The target is 5-hydroxyisourate hydrolase.

Target sequence: MSTLSTHILDISTGRPAQGVKIALEREGALVARGVTDDNGRIGELGAGTLAPGRYRLCAEIGEWFAASGRETLYLSAQIDFVIREAAGEHYHLPFLISPGGWSTYRGS

Starting nanobody (VHH) binder: QLQLVESGGGLVQAGGSLRLSCTASGSAVAMGWFRQGPGKEREFVAVIDIIRGITYYVDSVKGRFTISRDNAKNTLYLQMNSLKSEDTAVYYCAAWTIGPKLTSYWGKGTRVTVSS

Predicted starting complex, target first:
Amino acid sequence: MSTLSTHILDISTGRPAQGVKIALEREGALVARGVTDDNGRIGELGAGTLAPGRYRLCAEIGEWFAASGRETLYLSAQIDFVIREAAGEHYHLPFLISPGGWSTYRGS
Amino acid sequence: QLQLVESGGGLVQAGGSLRLSCTASGSAVAMGWFRQGPGKEREFVAVIDIIRGITYYVDSVKGRFTISRDNAKNTLYLQMNSLKSEDTAVYYCAAWTIGPKLTSYWGKGTRVTVSS
């Protein structure tokens, strides 16, 4: 019943990061893939319902920056999080990215 | 709607310093400074992640410019030291909110002129 969305902002340009490849893993196994849309979003990642467990959300930011000729140390940005037994929650886990660093927080 | 008001621009000699201020009417997840020189496109200068305080600068200003924020006054600063003629531009404050849509907000800008 739990669902996941993400939103990627490139704070070095002030624009949404369109075209970032996203992978979601549960217990080390791939469960979903996506690519951010023209607003930098993936509104629902997965097959609609995510089971409780340990998850990793991975954004392939290195190749994304490289496509626009911008150098970075970072291959990917990764968020490890847990979905608990109290199913039916929505998780919004955005990325704020730049060539020099990135951050996340639980959004609404 | 988030409103941004810049101040602190002016005329300064090369090698000098200025501090820009930007007061925001509400909360954002990130704020930053952009600039537009004569005949050029707007370019990124510096940004700060409001929650974690993580900063990022364009290479040409590293070591010379410092971005900071005063949470009590809801005010963003850009301290500009060792100014060069190529820093001449209109400086814009920017802020972002993340909700159902990414929304960006921009100030009207403050002019900085660096004379040789």

All structures and effects on binding described here are computational predictions, not measurements.

## Mutant 1: Y56G, I98D

The Y56G/I98D variant of the binder loses predicted affinity relative to the starting design, which remains the incumbent. Binder Tyr56 originally lies against target Ser12, Ser98, Pro99 and Gly100, and binder Ile98 against target His7 and Pro94. The mutant cannot be placed reliably on the target. Removing the aromatic ring and putting a charge at a packing position could each be responsible.

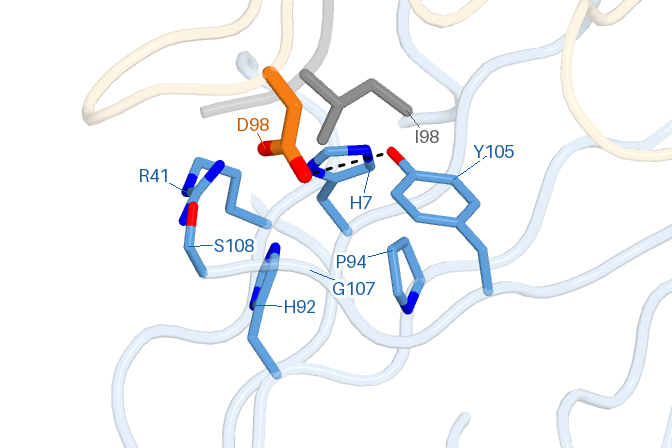
I98D near target His7, Arg41 and Pro94, with the old side chain gray, the new one orange and target residues blue. Each close-up shows one of several predicted models, with close polar atoms joined by dashes; the discussion ignores those that don't recur across predictions.

## Mutant 2: V47I, Y56L, L102W

Benchmarked against the incumbent, the V47I/Y56L/L102W variant ranks lower for predicted binding. In the incumbent, binder Val47 meets target Ile11, binder Tyr56 covers the patch around target Pro99, and binder Leu102 rests on target His7, Leu9 and Pro16. No dependable binding mode emerges for the mutant. All the new side chains are hydrophobic, which suggests that shape matters as well as nonpolar character.

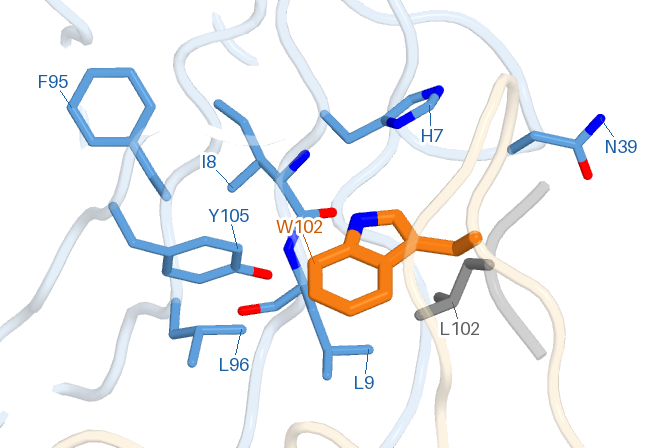
L102W with target His7, Ile8, Leu9 and Leu96.

## Mutant 3: I51L, Y56D

I51L with Y56D seems to diminish predicted affinity. Binder Ile51 normally touches target Tyr105, but the mutant's placement is too uncertain to assign new contacts. Aspartate is probably a poor replacement for the broad ring of binder Tyr56 on an uncharged surface, although I51L may also contribute.

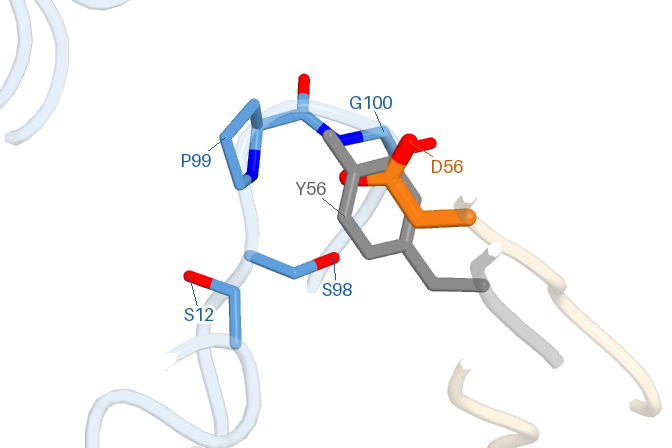
Y56D beside target Ser12, Ser98, Pro99 and Gly100.

## Mutant 4: K101F

The K101F variant keeps about the same predicted affinity, and the incumbent stays. Binder Lys101 only grazes target His7 and Arg41, and the phenylalanine is similarly peripheral, brushing target His7 and Asn39. Neither side chain engages much surface, which may explain why exchanging a charge for a ring matters so little.

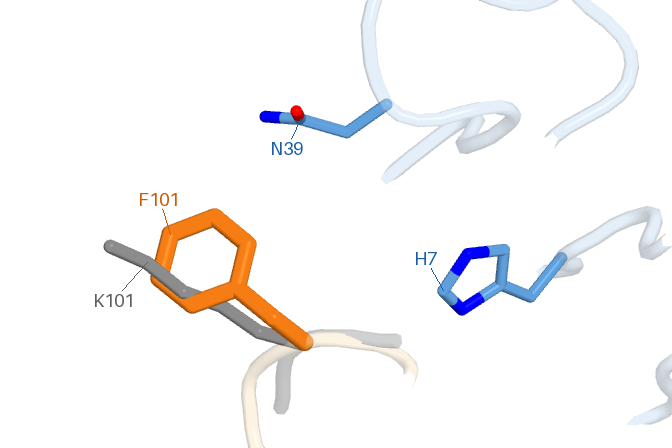
K101F with target His7 and Asn39.

## Mutant 5: A30I, W96L

Against the incumbent, the A30I/W96L variant ranks lower for computed binding. Binder Trp96 sits against target Leu9 and Gly14 and hydrogen-bonds to the backbone of that glycine, while binder Ala30 just reaches target Ile11. The mutant has no well-defined docking position. Leucine cannot supply the indole's hydrogen bond, and isoleucine may crowd position 30, but these effects are not separated.

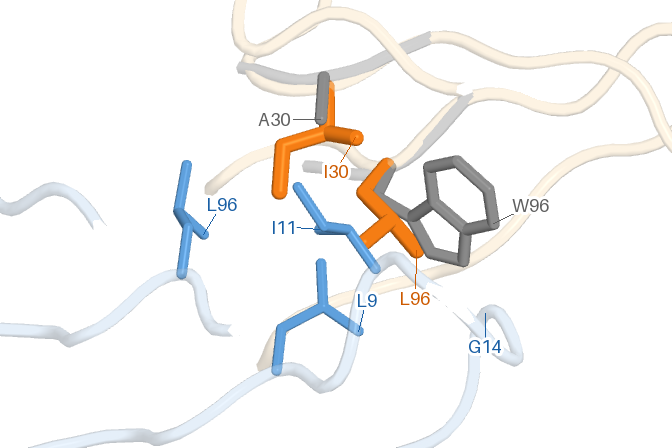
W96L and A30I laid onto the earlier design's pose, with target Leu9, Ile11, Gly14 and Leu96.

## Mutant 6: I50L, R52N

I50L with R52N seems to enhance predicted affinity greatly, and both substitutions pass into the new incumbent. Binder Arg52 has no persistent contact, whereas Asn52 hydrogen-bonds to the backbone of target Trp102 and packs against target Ser103. Nearby, binder Asp49 gains contact with target Ile11 and Leu96, and binder Ile51 with target Ser103. The short amide plausibly draws this loop onto the target strand. Binder position 50 has no stable contact before or after, though an indirect contribution remains possible.

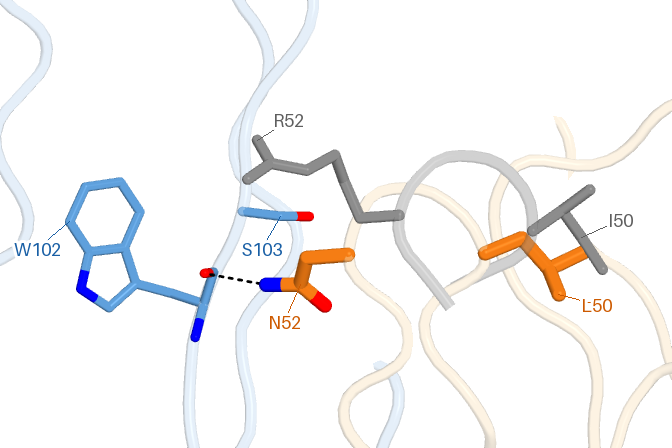
R52N and I50L with target Trp102 and Ser103.

## Mutant 7: V29T, I98L

The V29T/I98L variant loses a great deal of predicted affinity. Binder Val29 contacts target Leu96 and Tyr105, and the more polar threonine retains only the tyrosine. At binder position 98, leucine keeps target His7, trades target Pro94 for Leu9 and Leu96, and hydrogen-bonds through its own backbone to target Tyr105. Weaker hydrophobic packing at position 29 or a shifted loop may be costly, but the contacts do not readily explain so large a loss.

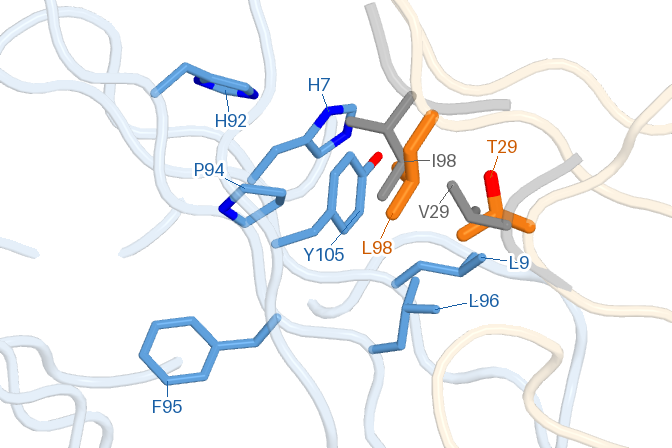
I98L and V29T among target His7, Leu9, Pro94, Leu96 and Tyr105.

## Mutant 8: V47L, Y56F

Compared with the incumbent, the V47L/Y56F variant ranks far lower for predicted binding. No reliable complex is obtained, although both substitutions are conservative. Leucine may fit target Ile11 less well than the smaller binder Val47, or the hydroxyl of binder Tyr56 may matter beside target Ser12, Ser98 and Pro99.

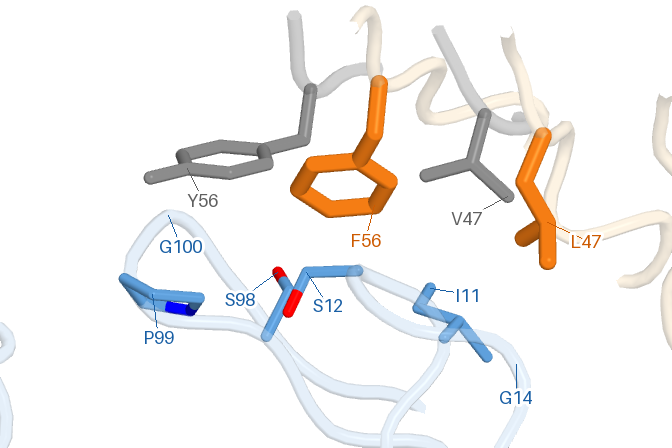
Y56F and V47L with target Ile11, Ser12, Ser98 and Pro99.

## Mutant 9: G99L, K101T

G99L with K101T appears to diminish modelled affinity. Binder Gly99 skims target His7 and Arg41, whereas the leucine settles on target Gly107. Binder position 101 loses its light touch on target His7, which binder Leu102 now contacts. The added packing brings no net benefit, perhaps because this loop benefits from the backbone freedom of glycine.

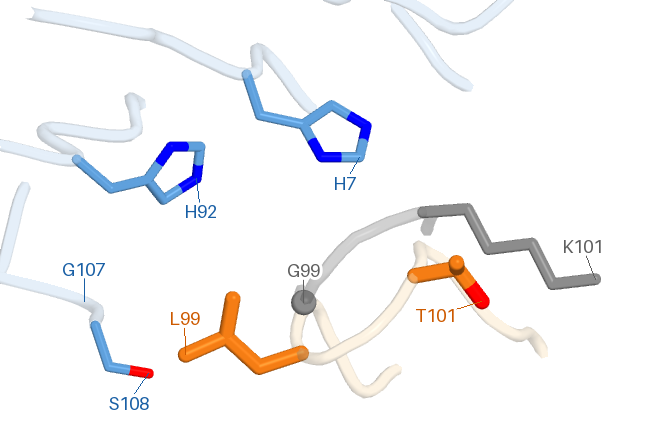
G99L and K101T with target His7, His92, Gly107 and Ser108.

## Mutant 10: N52T

The N52T variant suffers a large loss of predicted affinity. Binder Asn52 bonds to the backbone of target Trp102 and lies against target Ser103, and with threonine the binder's position becomes uncertain. Polarity alone appears insufficient: the shorter, β-branched side chain probably cannot reproduce the amide's reach and geometry.

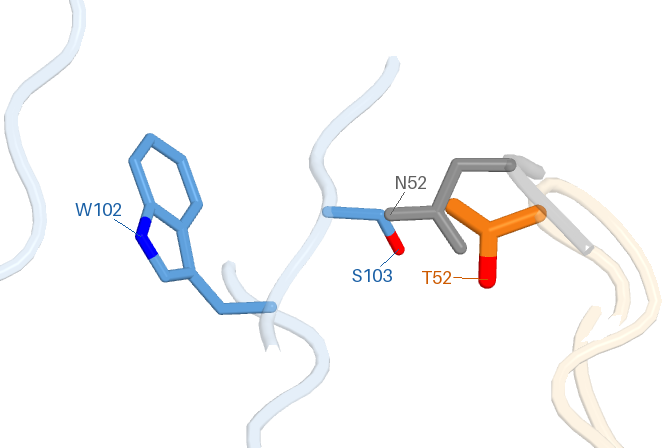
N52T beside target Trp102 and Ser103.

## Mutant 11: N52L

Benchmarked against the incumbent, the N52L variant ranks lower for computed binding. Leucine preserves the packing against target Ser103 but cannot hydrogen-bond to target Trp102. Binder Ile54 now touches that tryptophan, and the backbone of binder Gly99 bonds to target Arg41, while binder Asp49 and Ile51 lose target Ile11 and Ser103, respectively. Because leucine resembles asparagine in shape, the result points to the value of the amide.

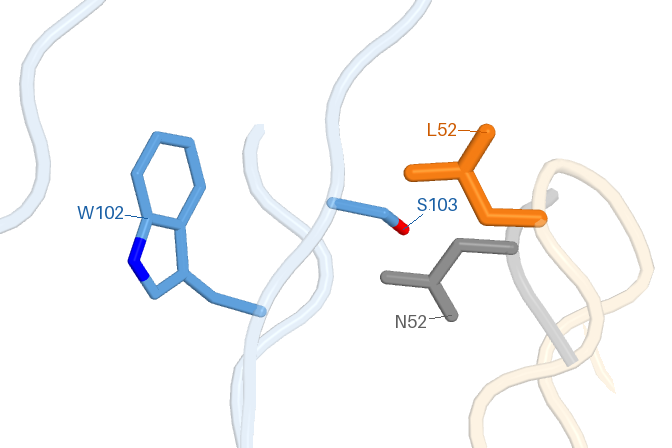
N52L beside target Trp102 and Ser103.

## Mutant 12: I51L

I51L alone seems to reduce predicted affinity. Like the isoleucine, binder Leu51 contacts target Ser103 and Tyr105, and it also reaches target Leu96. However, binder Asp49 loses its packing against that leucine, as does binder Asn52 against target Ser103. Moving the side-chain branch apparently disturbs the fit of neighboring residues.

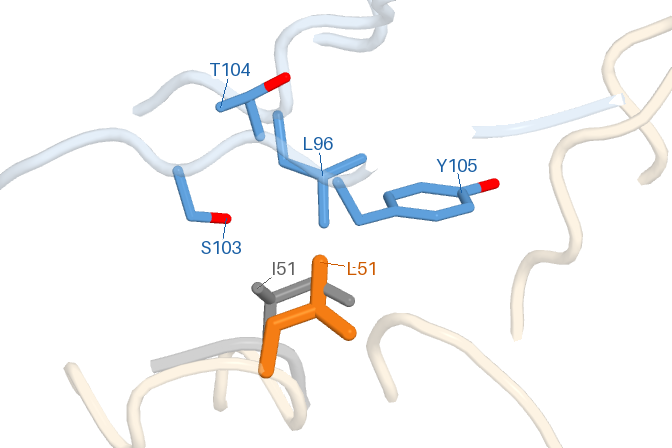
I51L with target Leu96, Ser103, Thr104 and Tyr105.

## Mutant 13: N52G, K101R, L102I

The N52G/K101R/L102I variant gains predicted affinity and becomes the incumbent. Binder Ile102 keeps the leucine's contacts with target Leu9 and Pro16 and exchanges target Arg15 for His7. Binder Arg101, like the lysine, only brushes that histidine. Binder Gly52 gives up the hydrogen bond to target Trp102 and scarcely reaches target Ser103. Binder Ile54 picks up target Trp102, while binder Asp49 and Ile51 lose target Ile11 and Ser103, respectively. A better fit at binder position 102 could outweigh these losses, but no substitution can be credited individually.

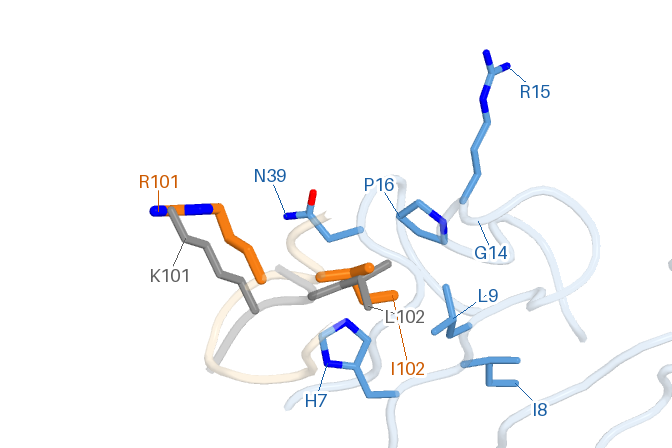
L102I and K101R with target His7, Leu9, Arg15 and Pro16.

## Mutant 14: D49S, Y56R, I102V

Against the incumbent, the D49S/Y56R/I102V variant ranks far lower for predicted binding. Binder Asp49 ordinarily touches target Leu96 and hydrogen-bonds to target Ser103, but the mutant yields no trustworthy arrangement. Serine may be too short for that bond, arginine may suit the uncharged patch around target Pro99 less well than tyrosine, and valine may underfill the space beside target His7, Leu9 and Pro16.

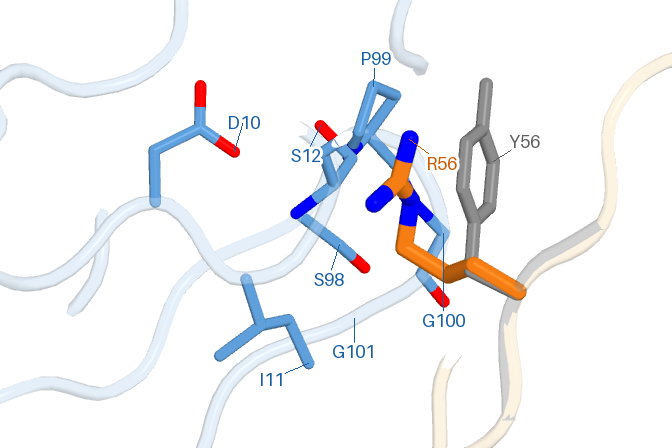
Y56R laid onto the earlier design's pose, with target Ser12, Ser98, Pro99 and Gly100.

## Mutant 15: R101E, S104R

R101E with S104R seems to diminish computed affinity. Binder Glu101 replaces a marginal contact with target His7 by a hydrogen bond to target Asn39. Binder Ser104 has no lasting contact, whereas Arg104 brings positive charge close to target Arg15. Elsewhere, binder Ile98 gains target Pro94 and binder Ala30 loses target Ile11. Repulsion between the arginines plausibly outweighs the new bond, though R101E may carry its own cost.

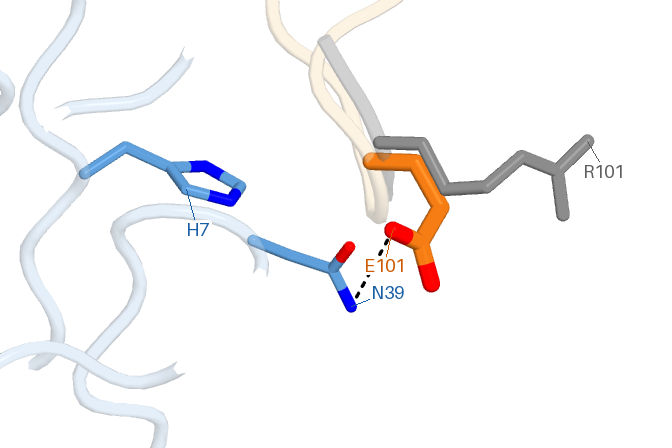
R101E with target His7 and Asn39.

## Mutant 16: G52N

The G52N variant gains predicted affinity and replaces the incumbent. Binder Asn52 restores the hydrogen bond to the backbone of target Trp102 and the packing against target Ser103. Binder Asp49 and Ile51 recover target Ile11 and Ser103, respectively, while binder Ile54 leaves target Trp102. This isolates the advantage of asparagine over glycine and implies that mutant 13 owes its gain to K101R, L102I or both.

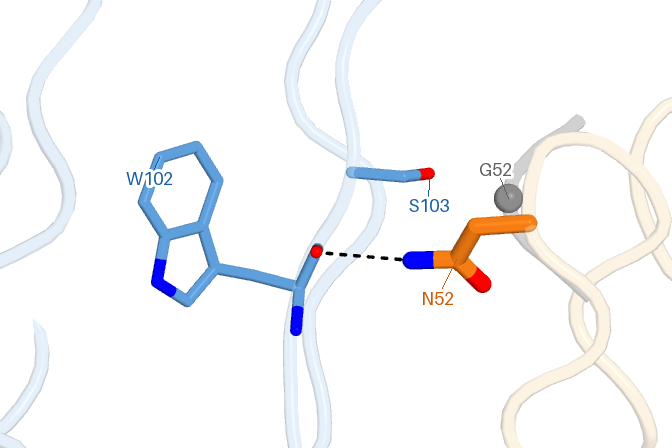
G52N beside target Trp102 and Ser103.

## Mutant 17: I98L, I102W

Compared with the incumbent, the I98L/I102W variant ranks lower for predicted binding. Binder Leu98 keeps target His7 and adds target Pro94. Binder Trp102 retains target His7 and Leu9 but abandons target Pro16 for Ile8 and Leu96. The bulky ring may fit less comfortably than isoleucine despite its wider reach, although the contacts do not establish the cause.

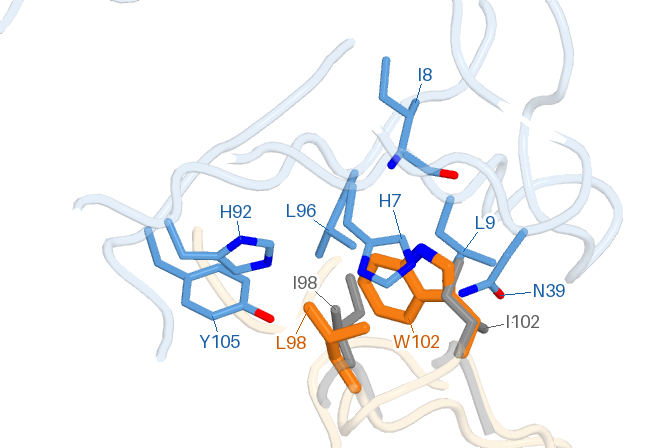
I102W and I98L with target His7, Ile8, Leu9 and Leu96.

## Preferred design and interface requirements

Mutant 16 is the best design overall and ranks far above the start for predicted binding. It carries I50L, R52N, K101R and L102I, and its interface is modelled with confidence.

Final binder sequence: QLQLVESGGGLVQAGGSLRLSCTASGSAVAMGWFRQGPGKEREFVAVIDLINGITYYVDSVKGRFTISRDNAKNTLYLQMNSLKSEDTAVYYCAAWTIGPRITSYWGKGTRVTVSS

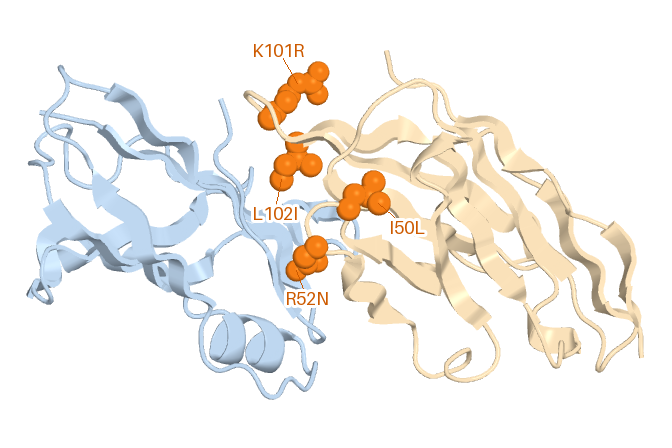
The whole final complex, with the target pale blue, the binder pale orange and side chains that differ from the start as orange spheres.

The predictions favor closely fitted hydrophobic packing supported by well-placed hydrogen bonds. The clearest preferences are at binder position 52, where asparagine bonds to the backbone of target Trp102 and outranks glycine, leucine and threonine, and at position 51, where isoleucine outranks leucine against target Ser103 and Tyr105.

Evidence elsewhere comes from combined substitutions and contacts. It favors retaining binder Tyr56 over target Ser12 and Ser98 to Gly100, binder Trp96 for its bond to target Gly14, and binder Asp49 for its bond to target Ser103. Isoleucines at binder positions 98 and 102 suit the surface around target His7. Small nonpolar side chains complete the fit, with binder Val29 on target Leu96 and Tyr105, and binder Ala30 and Val47 on target Ile11. Binder Phe34 and Phe44 meet target Thr13 and Ser12 but are not varied, and binder position 101 is peripheral.

The predictions argue against replacing binder Tyr56 or Trp96, adding bulk at binder positions 99 or 102, and placing positive charge near target Arg15. Even conservative exchanges warrant caution, since additional contacts often accompany weaker predicted binding.